# A minibinder for an actinomycete inositol monophosphatase

The target was inositol monophosphatase from Actinomycetes.

Target sequence: MIDEVAQILVDAAEIAIRPRFRRLDSSQIQEKAPSDLVTVADREAEQLISRGLLKVLDIPVVGEESAAEDPSCLSALSAQSCWVVDPIDGTSNFVAGRREYAVMVAGVREH

Starting binder sequence: RPTLEPLPAVTPDNVSDLQGEEDAAIVRRIVDKFRELFPDISRMTIFLFRFGDQLIAVIEIERN

The two are predicted to dock like this:
């Protein structure tokens, strides 16, 4: 399971994140709030990762971008199990062309 | 073409054991993020991978 999820993240990064590193223009970057950036890379990667995760384990998915647009998605955090997706942790660094970012997902289980 | 290389898994207690301050800083931020999101975490394991320049993190979280 862990290796399968890691491969999903790599595949999404190869499609949505890596081609855009140091190749974003201003129309592809949005400041949602002060110091809170999102890019087309974040949005596309979140969609790809979410689809892949549901094939691994069909539990609710909470994405950082989806939750910002529709806070009702946050109800999934109360489920017995859920996925939490942050496709680019460190988006400010990514936008600046710095490599101090990670592609990540959490599997959360209540016990 | 790069391969997906596993790194030693870490927990909140041993993040400082990571080679390189950049990776440790990223992982500490991840730990802080999930502790804020889930105040009742009983266990957290961070599985790390390197794919070229890319750090990949898969986190396993257990709540009370």
């Amino acid at each position: 399971m862990i290796d399968e999820v890691a491969q999903i993240l790599v595949d999404a990064a190869e499609i949505a994140i890596r081609p855009r590193f140091r190749r974003l223009d201003s129309s592809q970057i949005q400041e949602k709030a002060p110091s809170d950036l999102v890019t087309v890379a974040d949005r596309e990667a979140e969609q790809l990762i979410s689809r892949g995760l549901l094939k691994v384990l069909d539990i609710p998915v909470v994405g950082e971008e989806s939750a910002a647009e529709d806070p009702s998605c946050l109800s999934a955090l109360s489920a017995q199990s859920c996925w939490v997706v942050d496709p680019i942790d460190g988006t400010s660094n990514f936008v600046a062309g710095r490599r101090e970012y990670a592609v990540m997902v959490a599997g959360v289980r209540e016990h | 073409r790069p391969t997906l290389e596993p790194l030693p898994a870490v927990t909140p207690d041993n993040v400082s054991d990571l080679q390189g301050e950049e990776d440790a800083a990223i992982v500490r931020r991840i730990v802080d993020k999930f502790r804020e999101l889930f105040p009742d975490i009983s266990r957290m394991t961070i599985f790390l991978f390197r794919f070229g320049d890319q750090l990949i993190a898969v986190i396993e979280i257990e709540r009370n």

Nothing was measured in a laboratory: structures and outcomes alike were computed.

## Round 1: F51Y/I56L

When F51Y/I56L was introduced into the starting design, predicted binding improved. On the binder's first strand, Tyr51 kept phenylalanine's contacts with target Val10 and Glu14, reached Arg18 and hydrogen-bonded to Glu14, as its hydroxyl allows. On the second strand, Leu56 left target Ala6 but still lay against Leu9, Val10 and Val103. Binder Pro2 and Gln54 also met target Arg18. Both mutations entered the baseline.

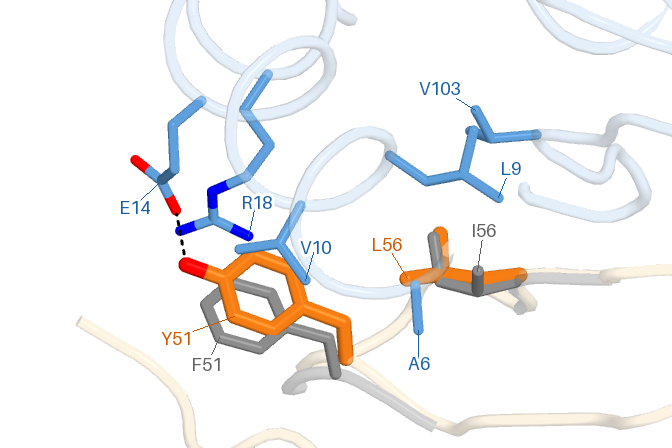
I56L and F51Y beside target Leu9, Val10, Glu14, Arg18 and Val103, with old side chains gray, new ones orange and target residues blue. Each close-up shows one of several predicted models, with close polar atoms joined by dashes; the discussion ignores those that don't recur across predictions.

## Round 2: L56Y/I61T

With L56Y/I61T, the binder was expected to bind less tightly. Tyr56 added target Ala13 to leucine's partners, but binder Pro2 and Tyr51 left target Arg18, and the hydrogen bond to Glu14 disappeared. The larger ring may have displaced its neighbors. Thr61 kept isoleucine's backbone bonds and contact with target Val108, though with a more polar side chain. The pair was discarded.

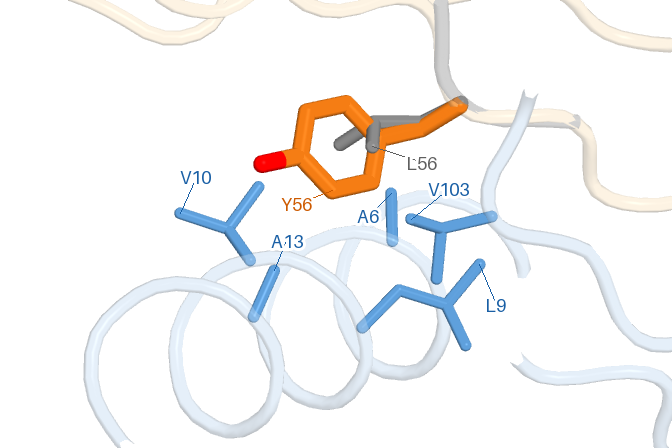
L56Y among target Leu9, Val10, Ala13 and Val103.

## Round 3: Y51F/N64D

Introducing Y51F/N64D brought a decline in predicted binding. Phe51 lacked the hydrogen bond to target Glu14, and both it and binder Pro2 lost target Arg18. The binder's last residue only grazed target Glu110 in either form. The missing hydroxyl was the likelier cause, although the added charge was not tested separately. The baseline stood.

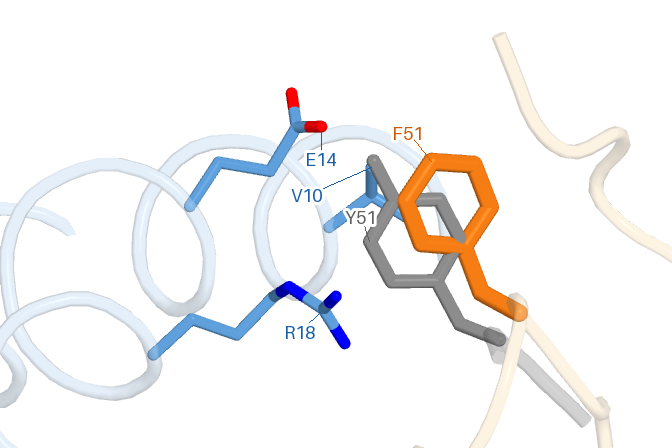
Y51F beside target Val10, Glu14 and Arg18.

## Round 4: A25R/A57V

The A25R/A57V variant, set against the baseline, was a stronger predicted binder. On the binder's helix, Ala25 had made no lasting contact, whereas the long, positive Arg25 formed a salt bridge with Glu100 in a target loop. Val57, a residue well suited to strands, kept alanine's backbone bonds to target Val103 and Val105 and its contact with Met104. Either could have helped, and both were carried forward.

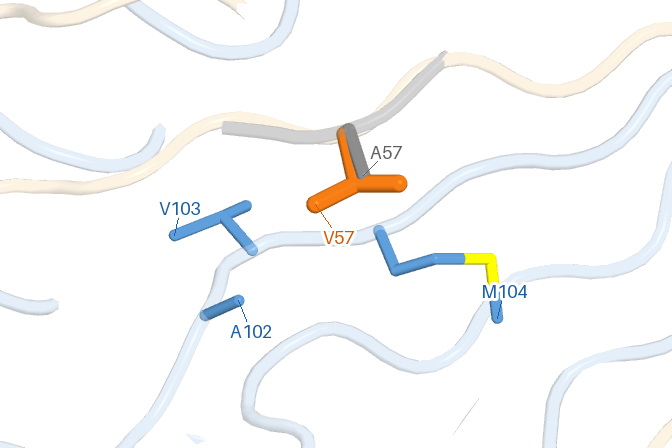
A57V near target Ala102, Val103 and Met104.

## Round 5: R25A/F34M/F38W/L55Y

When R25A/F34M/F38W/L55Y was introduced, modelled binding declined. Ala25 gave up the salt bridge to target Glu100. Binder Phe34 had covered target Val84, Met104 and Ala106, but methionine only brushed the last two. Trp38 added target Val84 and a hydrogen bond to the Leu77 backbone, while Tyr55 kept leucine's contacts. The losses apparently outweighed the gains, and the set was dropped.

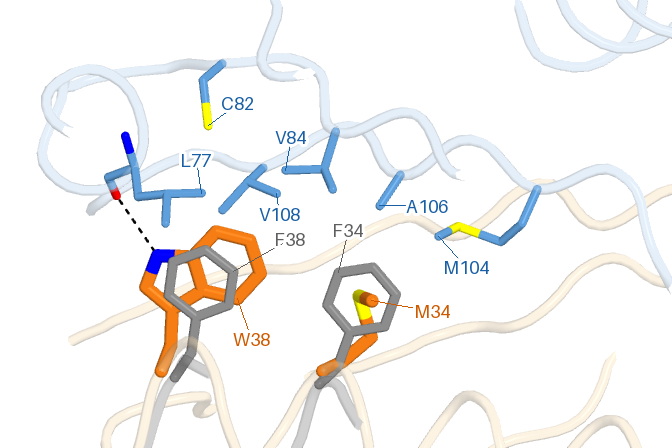
F38W and F34M facing target Leu77, Val84, Met104, Ala106 and Val108.

## Round 6: P2G/L4N

With P2G/L4N, the binder was expected to bind far less tightly. In its N-terminal loop, Pro2 had rested on target Arg18 and Leu4 on target Val10, and neither replacement held a steady contact. Flexible glycine and polar asparagine probably freed the loop from the target's helical surface. Neither was kept.

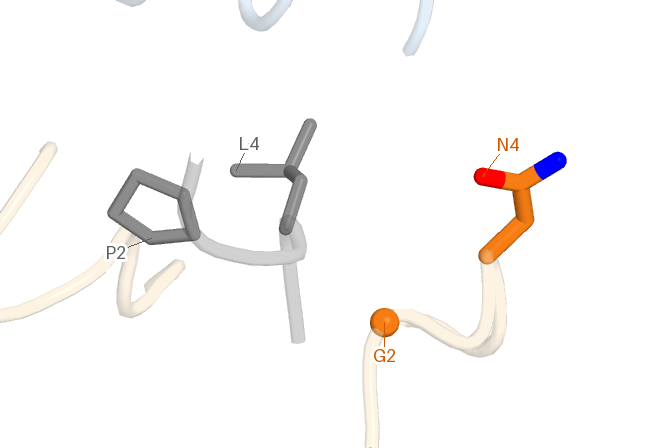
L4N and P2G, with the old binder laid onto the new pose and no target residue near enough to draw.

## Round 7: S42A/I59V

Introducing S42A/I59V produced no real shift in predicted binding. Binder position 42 had no stable target partner either way. Val59, one carbon smaller than isoleucine, still touched target Met104 and Ala106 and paired with the backbone of Val105 and Gly107. The baseline was retained.

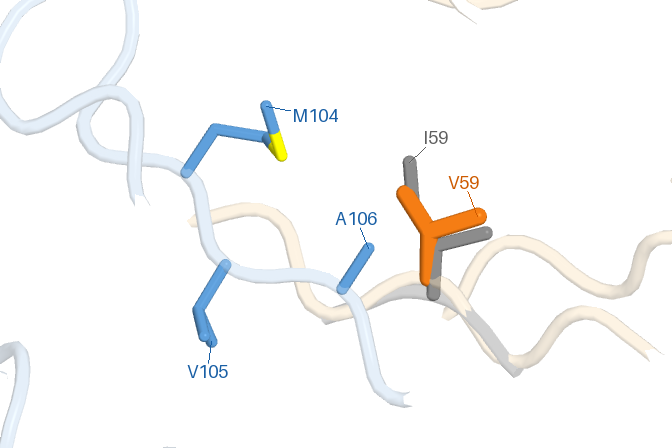
I59V against target Met104, Val105 and Ala106.

## Round 8: L18I/F34L/F47Y/Q54E

The L18I/F34L/F47Y/Q54E variant was predicted to be a stronger binder than the baseline. Binder Glu54 preserved glutamine's contacts with target Arg18 and Tyr101, including the hydrogen bond to the latter, and its charge added a salt bridge to Arg99. Binder Ile18 stayed off the interface, Tyr47 still met target Ile2, and Leu34 kept only target Ala106 of phenylalanine's partners. The salt bridge was a plausible but unisolated contributor. All four joined the baseline.

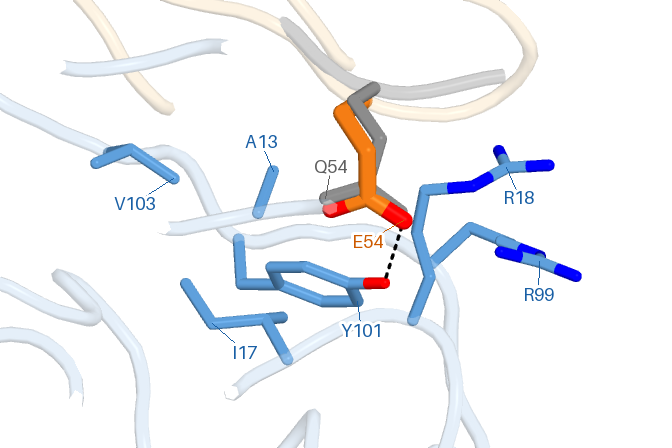
Q54E among target Arg18, Arg99 and Tyr101.

## Round 9: E22D/Y51E

When E22D/Y51E was introduced, predicted binding fell sharply. Binder Asp22 sat near the like charge of target Glu100, just as glutamate had. Glu51, however, replaced a hydrogen-bonding ring with a negative charge beside target Glu14, suggesting repulsion. It gained a backbone hydrogen bond with target Arg18, but binder Arg1 and Pro2 left target Glu14 and Arg18, respectively. The variant was set aside.

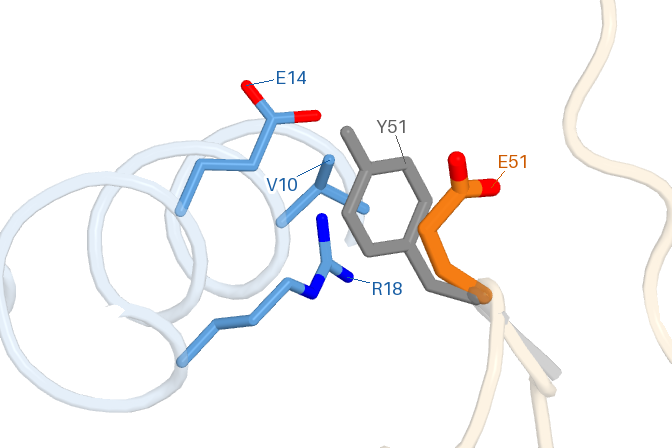
Y51E beside target Val10, Glu14 and Arg18.

## Round 10: F38M/V57I

With F38M/V57I, the binder was expected to bind about as tightly. Met38, in a binder loop, lost target Val84 but held Leu77 and Val108. Ile57 kept its backbone bonds and reached target Ala102 as well as Met104. Both sites remained hydrophobic, which may have been enough. The baseline did not change.

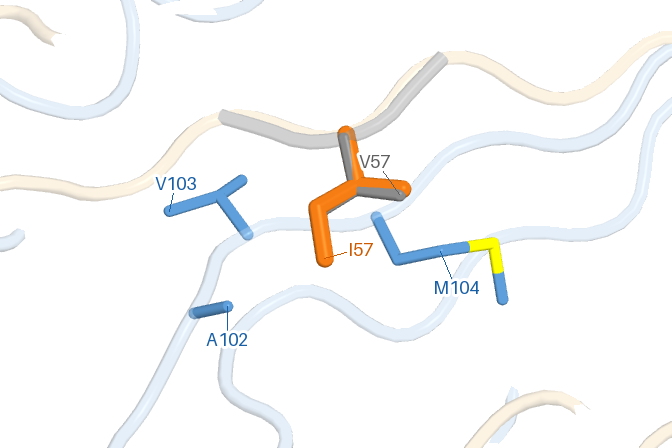
V57I near target Ala102, Val103 and Met104.

## Round 11: E22I/I59V

Introducing E22I/I59V left predicted binding essentially unchanged. Binder Ile22 still touched target Glu100 without the opposing negative charge, and Val59 again reproduced isoleucine's contacts. Any repulsion at position 22 therefore seemed to cost little. Neither mutation was adopted.

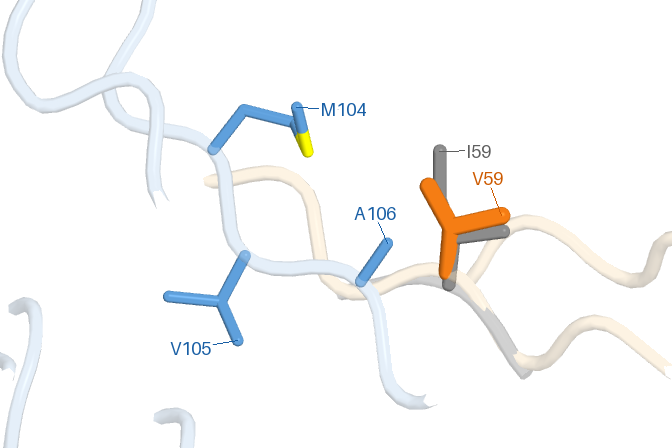
I59V alongside target Met104, Val105 and Ala106.

## Round 12: R1F/L4H/L37E/F38M

The R1F/L4H/L37E/F38M variant was a much weaker predicted binder than the baseline. Binder Phe1 lost arginine's salt bridge to target Asp11, and although His4 touched target Ala6 and Val10, binder Pro2 left Arg18. At the end of the binder's helix, Leu37 had covered target Leu77 and Val84, but glutamate scarcely reached Val84, and Met38 retained only Val108. F38M had been tolerated in round 10, so a charge on this hydrophobic patch and a disturbed N-terminus were the likelier causes. All four were discarded.

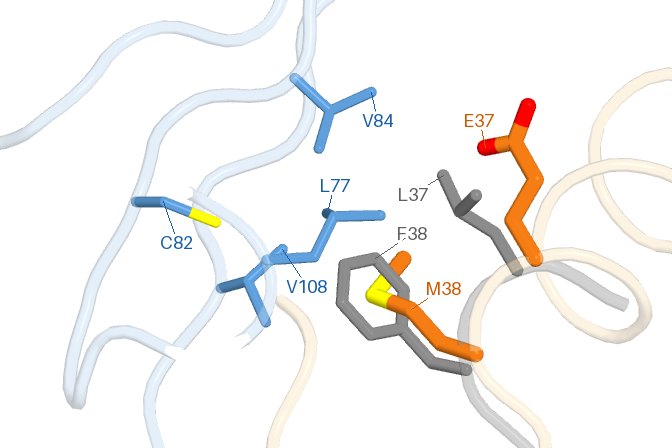
F38M and L37E facing target Leu77, Val84 and Val108.

## Round 13: I26Y/Y51R/I61E/E62Y

When I26Y/Y51R/I61E/E62Y was introduced, modelled binding dropped steeply. Binder Tyr26 spread farther over the target's loops, hydrogen-bonding to Asn93 and the Glu100 backbone, but binder Arg25 lost its salt bridge there. Arg51 paired with target Glu14 while approaching the like charge of Arg18. Glu61 put a charge against hydrophobic target Val108, and Tyr62 forfeited a salt bridge to target Arg109. The mismatched charges may have outweighed the new contacts, and the baseline stayed.

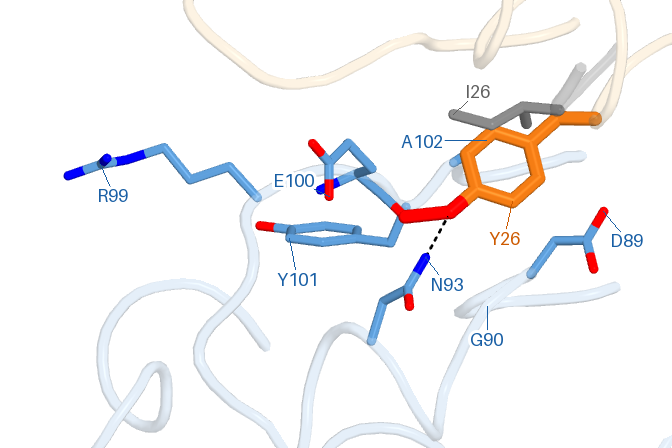
I26Y among target Asp89, Asn93, Glu100, Tyr101 and Ala102.

## Round 14: R25N/L56Y

With R25N/L56Y, the binder was expected to bind less tightly. Short, neutral Asn25 lost the salt bridge to target Glu100, as did binder Arg29. Tyr56 again reached target Ala13 while binder Pro2 left Arg18, echoing round 2. Either mutation could have been responsible, and neither was retained.

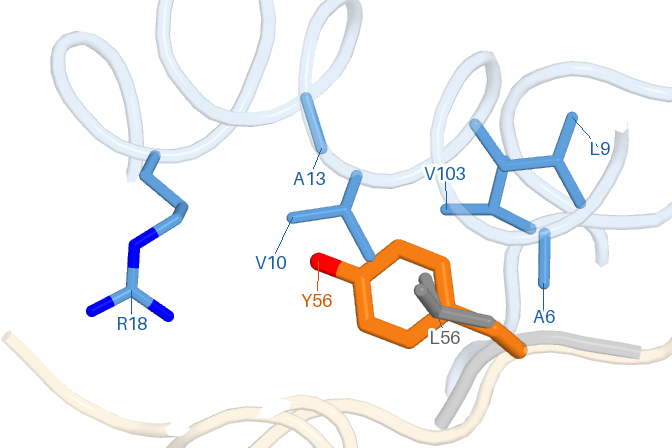
L56Y near target Leu9, Val10, Ala13, Arg18 and Val103.

## Round 15: R1M/L4I/D53G/I59P

Introducing R1M/L4I/D53G/I59P gave no appreciable shift in predicted binding. Binder Met1 and Gly53 surrendered salt bridges to target Asp11 and Arg99, respectively, while binder Glu54 gained one with Arg18. Ile4 preserved the hydrophobic contact with target Val10. Pro59, lacking an amide hydrogen, lost the backbone bond to target Val105 but still touched Met104 and Ala106. The contacts did not readily explain such tolerance. The baseline remained.

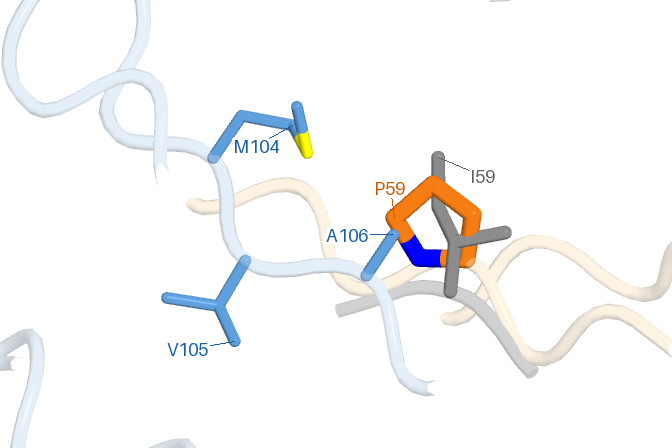
I59P against target Met104, Val105 and Ala106.

## Round 16: Y47H/F49Y

The Y47H/F49Y variant was predicted to be roughly equivalent to the baseline. On the binder's first strand, His47 still lay against target Ile2, while Tyr49 lost that residue but kept Ala6. This edge of the interface seemed to accept more polar rings. The pair was not carried forward.

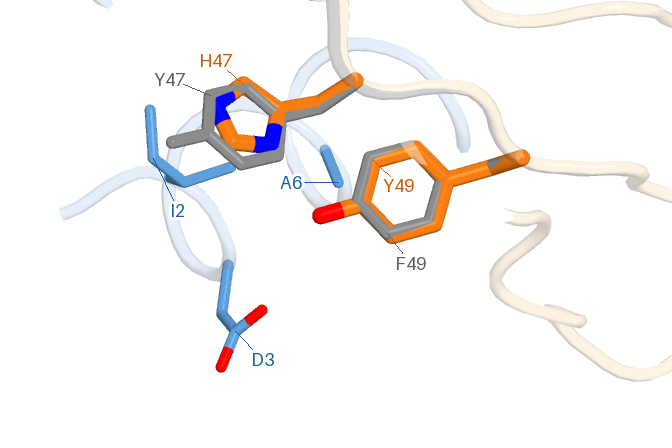
F49Y and Y47H beside target Ile2, Asp3 and Ala6.

## Round 17: F49Y/E60Q

When F49Y/E60Q was introduced, predicted binding held steady. Binder Tyr49 again kept only target Ala6, and Gln60 touched target Ile2 as glutamate had. A hydrophobic partner offers no charge to pair with, which may explain the indifference. The baseline was kept.

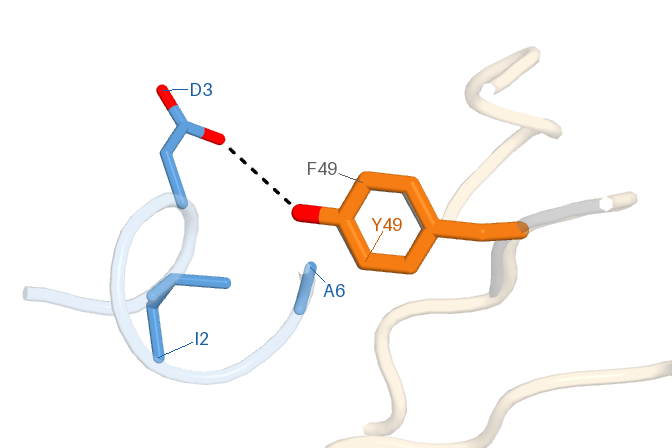
F49Y near target Ile2, Asp3 and Ala6.

## Round 18: I26N/D53S

With I26N/D53S, the binder was expected to bind about as tightly. Binder Asn26 retained isoleucine's contacts with target Glu100 and Tyr101, and Ser53 exchanged a salt bridge to target Arg99 for a hydrogen bond. Binder Glu54 switched its salt bridge from target Arg99 to Arg18, and binder Arg29 lost its bridge to Glu100. These polar pairings appeared adaptable, and neither mutation was adopted.

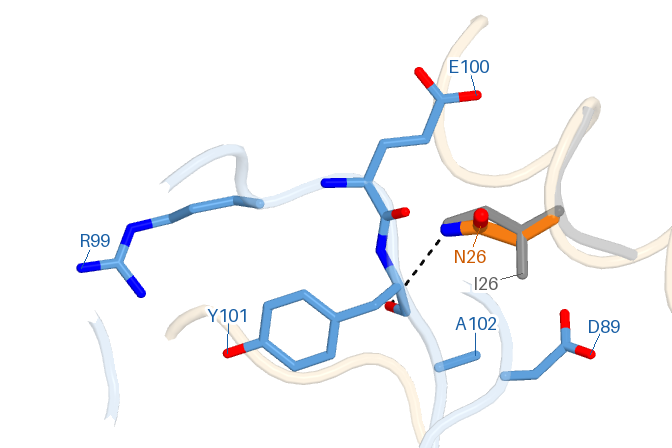
I26N among target Asp89, Arg99, Glu100 and Tyr101.

## The final design

The best design came from round 8 and carried L18I/A25R/F34L/F47Y/F51Y/Q54E/I56L/A57V. Its predicted binding was far better than that of the starting design, and its interface was modelled with confidence.

Final binder sequence: RPTLEPLPAVTPDNVSDIQGEEDARIVRRIVDKLRELFPDISRMTIYLFRYGDELLVVIEIERN

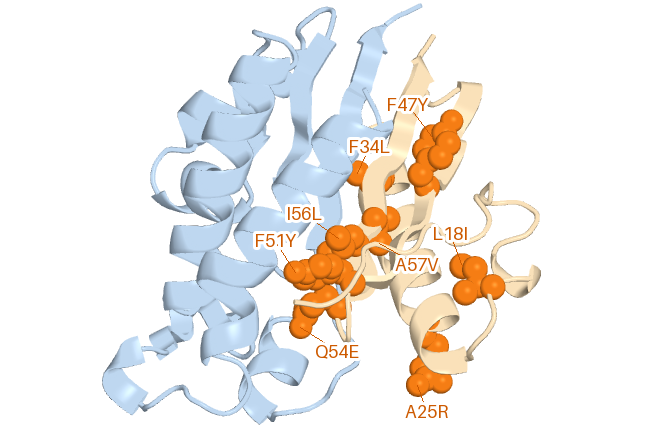
The whole final complex, with the target pale blue, the binder pale orange and side chains that differ from the start as orange spheres.

## What the predictions favored

The favored interface was built on binder residues 55 to 63, whose backbone paired with the target from Val103 to His111. Hydrophobic side chains flanked this pairing: leucine at binder position 56 against target Leu9, Val10 and Val103, valine or isoleucine at 57 and 59 against Met104, and Leu37, Phe38 and Ile61 over the patch formed by target Leu77, Val84 and Val108.

Along the target's helical surface, the predictions favored binder Tyr51 between Glu14 and Arg18, together with Pro2 and a branched hydrophobic residue at position 4. The contact between binder Pro2 and target Arg18 vanished in nearly every variant predicted to be weaker. Near the target's loops, the favored design placed Arg25 opposite Glu100, Lys33 opposite Asp86 and Asp89, and Glu54 between Arg18 and Arg99. Binder positions 22, 47, 49, 53 and 60 tolerated some change.

The predictions disfavored variants with a charge at binder position 37, 51 or 61, tyrosine at 56, a short side chain at 25, or glycine and polar residues in place of Pro2 and Leu4. Because mutations always came in groups, each preference was an inference, best supported where it recurred across rounds.